Mutating a minibinder against the ATPase Soj

We begin with a helical minibinder of 94 residues that has no reliably predicted way of sitting on its target, the chromosome-partitioning ATPase Soj. Every structure and every effect on binding here is computed rather than measured.

Here is the target: MKVLAILSQKGGVGKTTLATCLAVAAEQAGKEAAIIDLDPQATASFWKDVRQLDTPAVASIQPVRLAAMLKACADAGTDLVVIDGAAVARDVAYEAARHADFILVPTKTAVFDTMSMTHTLDVVRQLDRDFAVVLTFVPPQGQETGDAMKAVEELGAAVCPVTIGNRKAFFRAQAAGQAVQEFEPNGPAAAEIKRLYEYTAIRLYDEVEAA

And here is our starting design: GREERLRLAEELVRRIEALDPEESMFEIAEEVQPLLYRFFRELSDGDEAADAERRRLIIEAIEEIADLIDSGESSPRAFRRVVARAARRAAEVR

A model of the two together, with the target as the first chain:
């Protein structure tokens, strides 16, 4: 079983969007996936409540229960657990990160905050975890994306070469209880998730997984 | 009760009004959606019929916001009107 954690200090950066889309991408690749939702807003659990499919499994839990839930997932034959991590507390981010095989750190370009990112990076580096920053809700034009990538690199952090655009398809898919690649399978948002999953699979499994 | 549910609706409206009006419509929509989900959770009382109706109203508001984005609407006031109406209706369920 592999564990992917999605961590950020800020809300509104697309953590639940990435968690749901990447868990579905793993299942489309023939993996059994589950989502563990540590967000007190339980946004992934709401997504599951409106979803018309039984998979991926979603559990909303308190961080103290994380180790036991991961063991239960492993015993049930889960291949990938996606932790929808903390937008809120450093201790929650630490607990998620210490179980992760790979960590994605989503960050918006428009309101890039080096101080907020530094807190998340400190947790990840303290635990010596494999991670990458992913730029989310990237505007279609401007220098903000390039400036944000440079600032991440100046912090000594790995930056994912895949960006997640500011696309209404993500918003509409989430409202329908779908991953964006289920909602618009041939759209640019689906293509971005496919590339992000391929990048993530290399970091988790040392190769691109084939369905 | 109903008064507590209306208080939660007013808090949601205040938080939406505190968003930076110079943000893009996509950034505003992305920040509003989690607030609507939180609002639904805070209203939930375990009554199946009431919670189903509240969920339906919140989903309608999310889809209405998506339609405003599709139409090129950029007014934070338009978003606020959609959310305020949905929040009041959801708070009055029962």
């Amino acid at each position: 079983m592999k564990v992917l954690a999605i961590l950020s200090q800020k809300g509104g950066v697309g953590k639940t969007t990435l968690a749901t889309c990447l868990a579905v991408a793993a299942e489309q690749a023939g993996k059994e996936a589950a989502i563990i939702d540590l967000d007190p807003q339980a946004t992934a659990s709401f997504w599951k409540d409106v979803r018309q499919l039984d998979t991926p499994a979603v559990a909303s839990i308190q961080p103290v229960r994380l180790a036991a839930m991961l063991k239960a997932c492993a015993d049930a034959g889960t291949d990938l657990v996606v932790i929808d991590g903390a937008a809120v507390a450093r201790d929650v981010a630490y607990e998620a990160a210490r179980h992760a095989d790979f960590i994605l750190v989503p960050t918006k370009t428009a309101v890039f905050d080096t101080m907020s990112m530094t807190h998340t990076l400190d947790v990840v580096r303290q635990l010596d975890r494999d991670f990458a920053v992913v730029l989310t809700f990237v505007p279609p034009q401007g220098q903000e994306t390039g400036d944000a990538m440079k600032a991440v690199e100046e912090l000594g952090a790995a930056v994912c070469p895949v960006t997640i655009g500011n696309r209404k398809a993500f918003f509409r898919a989430q409202a329908a209880g779908q991953a964006v690649q289920e909602f618009e399978p041939n759209g640019p948002a689906a293509a971005e998730i496919k590339r992000l999953y391929e990048y993530t699979a290399i970091r988790l499994y040392d190769e691109v997984e084939a369905a | 009760g109903r008064e507590e549910r209306l208080r939660l609706a007013e808090e949601l409206v205040r938080r939406i009004e505190a968003l930076d009006p110079e943000e893009s419509m996509f950034e505003i929509a992305e920040e509003v959606q989690p607030l609507l989900y939180r609002f639904f959770r805070e209203l939930s009382d375990g009554d199946e019929a009431a919670d189903a109706e509240r969920r339906r109203l919140i989903i309608e508001a999310i889809e209405e916001i998506a339609d405003l984005i599709d139409s090129g609407e950029s007014s934070p006031r338009a978003f606020r009107r959609v959310v305020a109406r949905a929040a009041r209706r959801a708070a009055e369920v029962r």

Each candidate is made from the best design so far, which we call the baseline, and is compared with it.

1. Predicted affinity following Q33F turns out about the same. We have traded a polar glutamine for an aromatic ring in the binder's second helix, but neither version settles into a credible pose, so there are no contacts to interpret. The starting design remains the baseline.

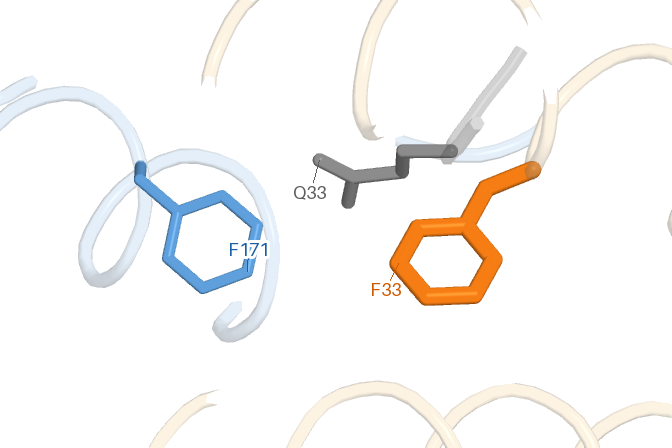
Q33F near target Phe171, with the old binder laid onto the new pose, the old side chain in gray, the new in orange and the target in blue. Only one of the repeated predictions is pictured each time, with dashes for its possible hydrogen bonds; the discussion ignores those that don't recur across predictions.

2. In silico, A29L should do little to alter affinity. This puts a larger hydrophobic side chain on helix 2, and the binder's placement stays uncertain. We keep the alanine.

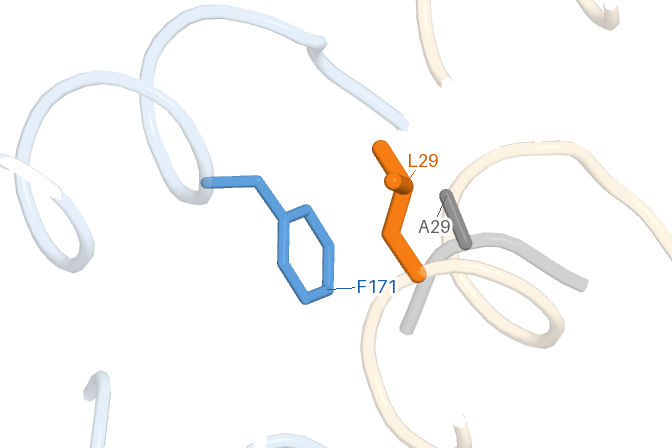
A29L, shown with target Phe171.

3. As for E30F, this candidate is predicted to bind more tightly. With glutamate at this helix 2 position there is no dependable pose, whereas the phenylalanine nestles against target Phe137, Phe170 and Phe171. That aromatic cluster plausibly gives a ring somewhere to anchor, while burying a charge there would be costly. E30F enters the baseline.

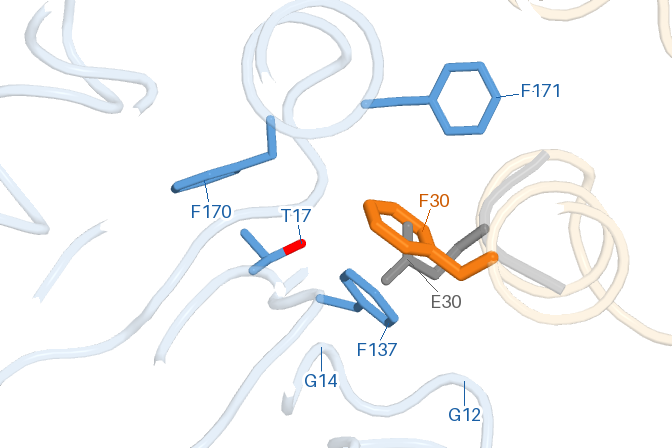
E30F among target Phe137, Phe170 and Phe171, with Gly12, Gly14 and Thr17 also drawn.

4. Computed affinity after F26I/I69L is improved. On helix 2, the binder's Ile26 lies against target Asn166, Arg167 and Lys168, as the phenylalanine did. On helix 3, Ile69 only grazes target Lys168 and Phe171, while Leu69 rests on Lys168 and hydrogen-bonds to it through the binder's backbone. Leucine's shape may seat this helix better, but we cannot divide the credit between the mutations. Both go forward.

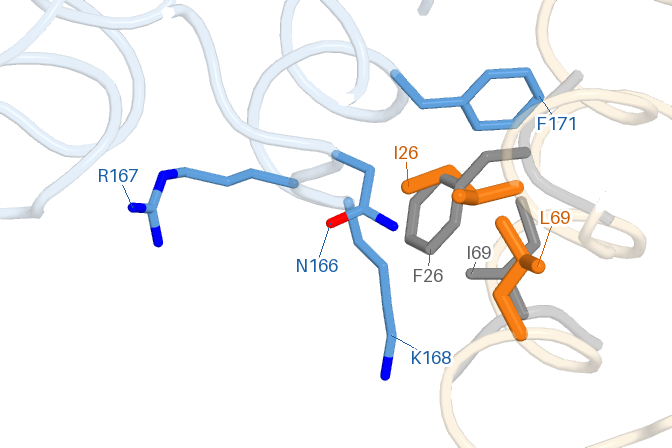
F26I/I69L with target Asn166, Arg167, Lys168 and Phe171.

5. If the binder is given I65L, it is expected to bind much as before. Isoleucine and leucine at this helix 3 position both lean on target Phe171, which seems to accept either hydrophobic shape. The baseline stays as it is.

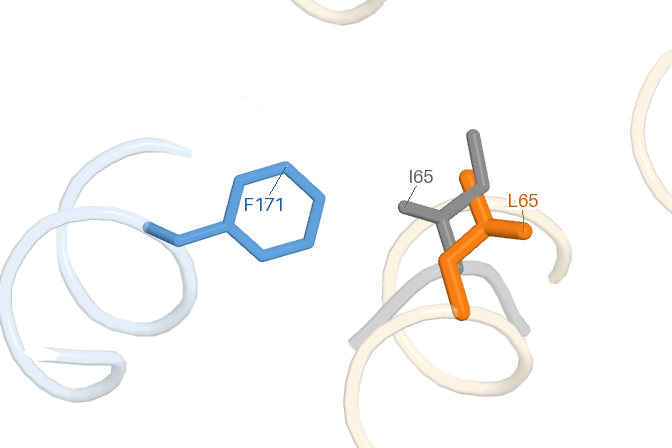
I65L beside target Phe171.

6. Modeling suggests that with E31K/L69Y the binder loses a great deal of affinity. In the baseline, Glu31 on helix 2 forms a salt bridge with target Lys108, and Leu69 on helix 3 holds against target Lys168. The candidate no longer has a trustworthy pose. A lysine facing a lysine could repel, and tyrosine could be too bulky, so either mutation or both may be responsible. We keep neither.

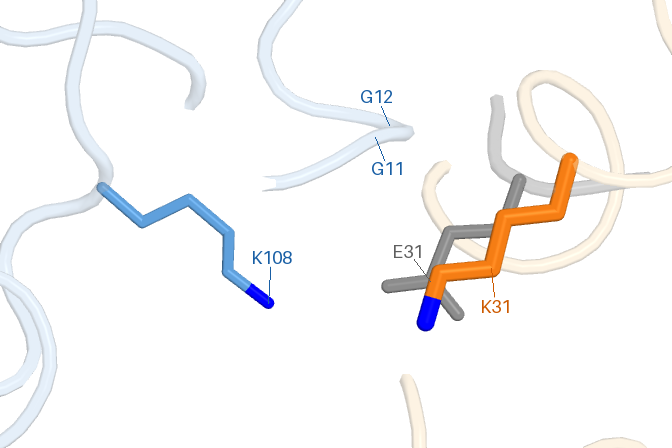
E31K with target Gly11, Gly12 and Lys108.

7. Predicted affinity following L69K turns out far lower. Here one mutation in helix 3 is enough to leave the pose unresolved. Leucine offers target Lys168 a nonpolar surface and a backbone hydrogen bond, and a positive charge in its place probably repels that residue. The binder keeps Leu69.

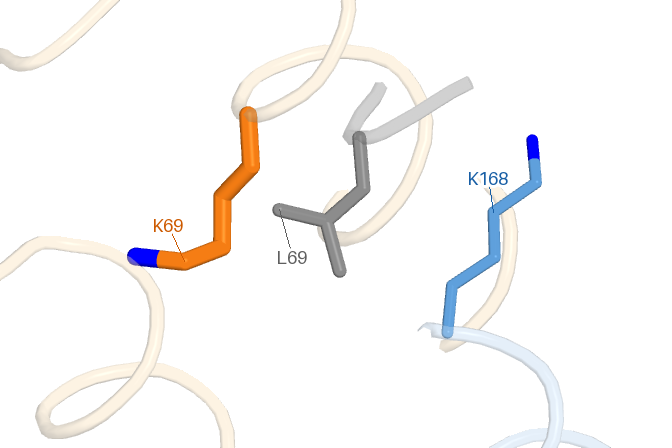
L69K and target Lys168.

8. In silico, R38G should raise affinity for the target. The binder's Arg38, on helix 2, presses against target Gln41, which glycine hardly reaches. The contacts alone don't explain the gain, though removing a long, charged side chain may relieve crowding at this target loop. Gly38 joins the baseline.

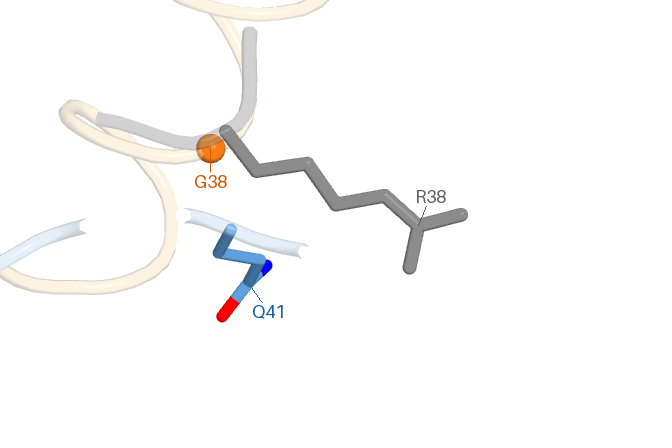
R38G next to target Gln41.

9. As for L69E, this candidate is predicted to bind more loosely. Glutamate on helix 3 preserves both the packing against target Lys168 and the backbone hydrogen bond, yet no salt bridge appears. Since both charges do worse than leucine, we can infer that a nonpolar side chain suits this spot, with a negative charge the less harmful of the two. Leucine stays.

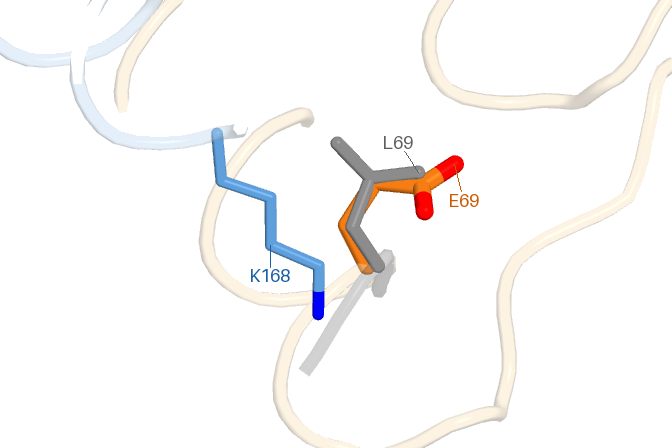
L69E and target Lys168.

10. Computed affinity after E23W/A66D is reduced. The binder's loop residue Glu23 forms a salt bridge with target Lys108, whereas tryptophan merely brushes that lysine and target Gly12. On helix 3, Asp66 keeps alanine's contacts with target Phe171 and Arg172 and adds a salt bridge to the arginine. Among other shifts, binder Glu31 trades its own bridge to Lys108 for a hydrogen bond to the backbone of Gly12. The lost charge pairs may outweigh the new one, though neither mutation is tested alone. Both are dropped.

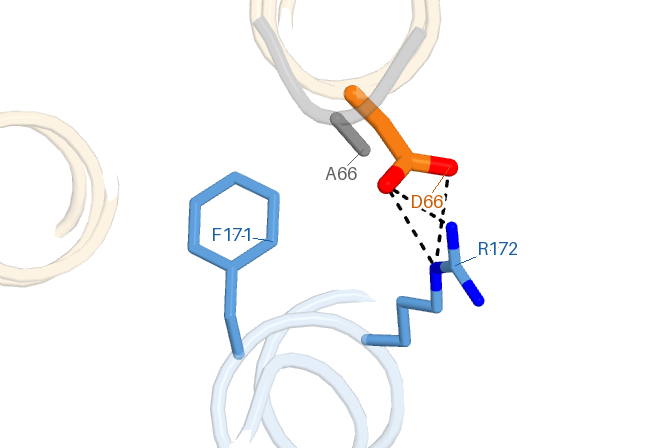
A66D with target Phe171 and Arg172.

11. If the binder is given Y37I/I65L, it is expected to bind far better. Ile37 on helix 2 meets target Thr43 and Phe46, as tyrosine did, and position 65 on helix 3 still meets target Phe171. The new contacts arise elsewhere: binder Gln33 hydrogen-bonds to target Gln174, binder Arg41 bonds to the backbone of target Ala42, and binder Asp70 reaches target Arg172. Meanwhile, binder Arg55 lets go of target Asp49. Perhaps the smaller residue at 37 lets the helices settle more snugly. I65L alone made little difference, which points toward Y37I, but that was on an earlier baseline and the two may cooperate. We carry both forward.

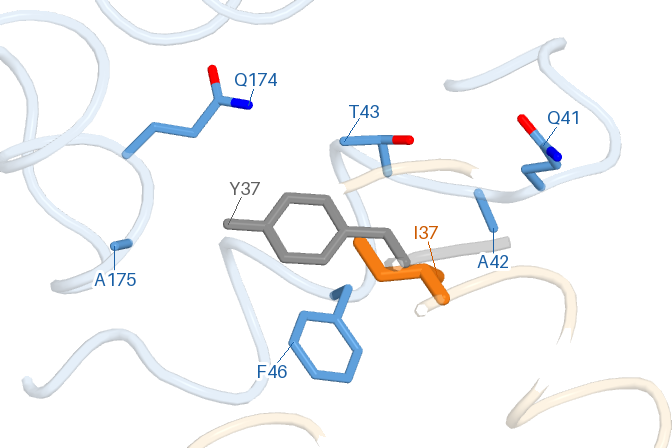
Y37I with target Gln41, Ala42, Thr43, Phe46, Gln174 and Ala175.

12. Modeling suggests that with R15E/L35I the binder loses affinity. Position 15 on helix 1 makes no lasting target contact in either form, and position 35 on helix 2 only skims target Gln41 in both. Still, hydrogen bonds disappear between binder Arg41 and target Ala42, and between binder Ala66 and target Arg172. The effect looks indirect, and we cannot assign it to either mutation. The baseline stands.

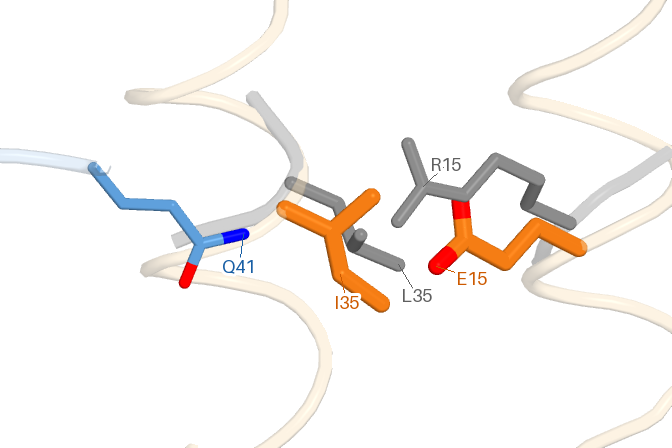
R15E/L35I, shown with target Gln41.

13. Predicted affinity following S24I turns out much lower. Ser24, in the binder loop before helix 2, hydrogen-bonds to target Asn166. Isoleucine touches the same residue but has no hydroxyl to offer, and the backbone bond from binder Ala66 to target Arg172 also goes. A small polar side chain seems to matter here, and we keep the serine.

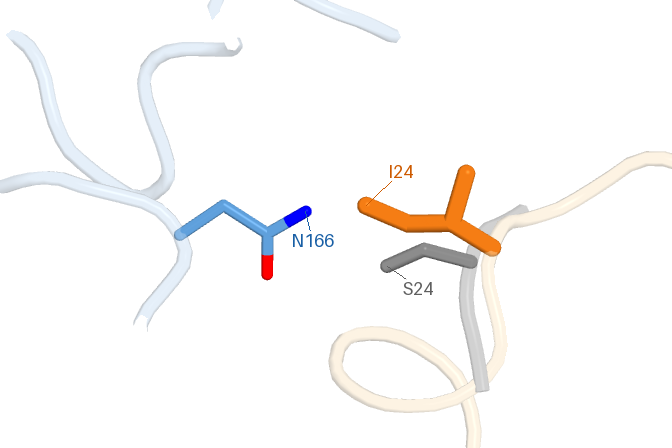
S24I beside target Asn166.

14. In silico, E27R/R41Q should lower affinity sharply. Both positions are on helix 2. Binder Glu27 forms a salt bridge with target Lys108 and lies against target Phe137. Arginine touches both and bonds to the backbone of Phe137, but it puts like charges together. Binder Arg41 hydrogen-bonds to the backbone of target Gln41 and Ala42, while the shorter glutamine makes only glancing contact with Gln41. Either loss could be costly, and neither mutation is kept.

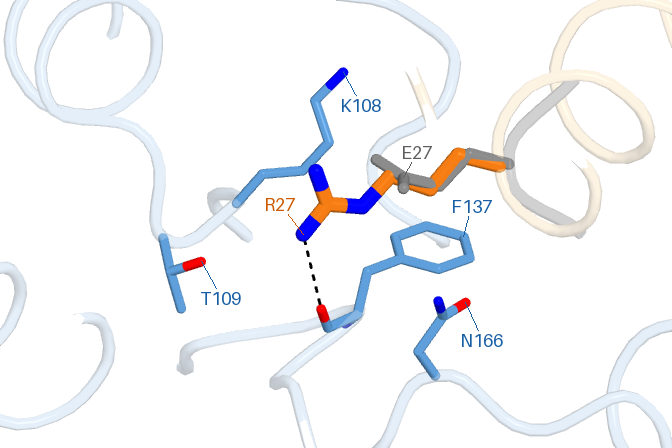
E27R with target Lys108, Thr109, Phe137 and Asn166.

15. As for A29N, this candidate is predicted to bind far more loosely. Both side chains sit against target Phe171 from helix 2, but with asparagine, binder Glu27 loses its hold on target Lys108 and Phe137, and binder Gln33 loses its bond to target Gln174. A larger, polar group against the ring may nudge the helix out of place. Leucine's earlier lack of effect tells us little, since there was then no settled pose to disturb. Alanine stays.

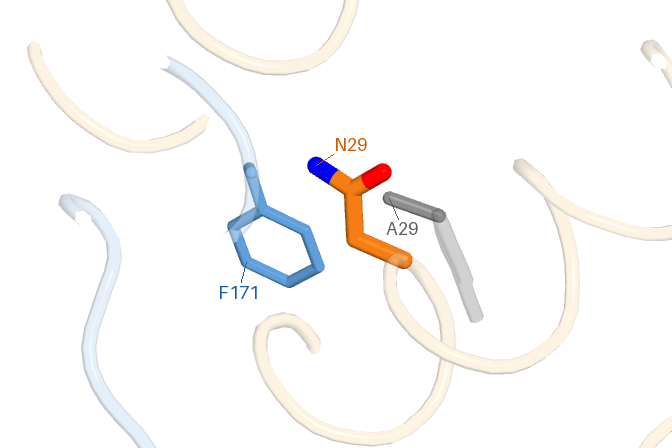
A29N beside target Phe171.

16. Computed affinity after E63T is improved. Glu63 on helix 3 scarcely touches target Arg172, and threonine has no consistent target contact, so the site itself offers no explanation. Elsewhere, the backbones of binder Gly38 and Asp70 gain hydrogen bonds to target Gln41 and Lys168 respectively, while binder Pro34, Arg41 and Ala66 give up hydrogen bonds. This suggests a subtle reseating of the binder. We keep Thr63.

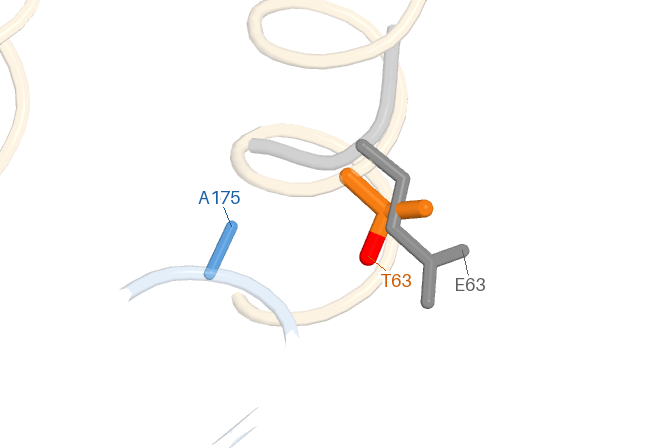
E63T, shown with target Ala175.

That candidate is our best design overall. It carries F26I/E30F/Y37I/R38G/E63T/I65L/I69L, has a confidently modeled interface, and is predicted to bind far better than the starting design.

Here is its sequence: GREERLRLAEELVRRIEALDPEESMIEIAFEVQPLLIGFFRELSDGDEAADAERRRLIIEAITELADLLDSGESSPRAFRRVVARAARRAAEVR

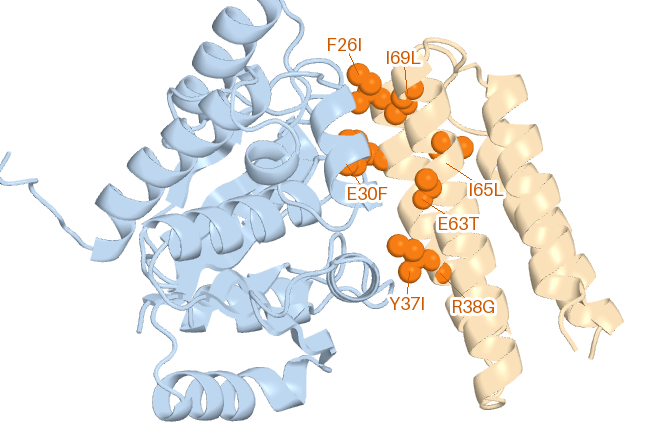
The whole final complex, with the target in pale blue, the binder in pale orange and the side chains that differ from the start as orange spheres.

So what does Soj want from a binder? The predictions favor hydrophobic cover for its phenylalanines, supplied by helices 2 and 3. An aromatic ring at binder position 30 meets target Phe137, Phe170 and Phe171, and the binder's Ala29, Leu65, Ala66 and Leu69 also gather around Phe171, with Ile26 against Phe137. A second patch, around target Phe46, takes aliphatic side chains from the binder's Ile37, Ile58, Ile59 and Ile62. At the margins, glycine is favored over arginine at binder position 38, and threonine over glutamate at 63.

Around those patches, the predictions favor matched polar partners: acidic binder residues at 23 and 27 for target Lys108, and at 70 for target Lys168 and Arg172. The binder's Ser24 hydrogen-bonds to target Asn166, its Gln33 to target Gln174, and its long Arg41 to the backbone of target Gln41. The things to avoid on the binder are a charge at 69, especially a positive one, a larger polar residue at 29 and a bulky hydrophobic one at 24. Less certainly, since the evidence comes from paired mutations, the predictions also disfavor removing or reversing the negative charges that face the target's Lys108.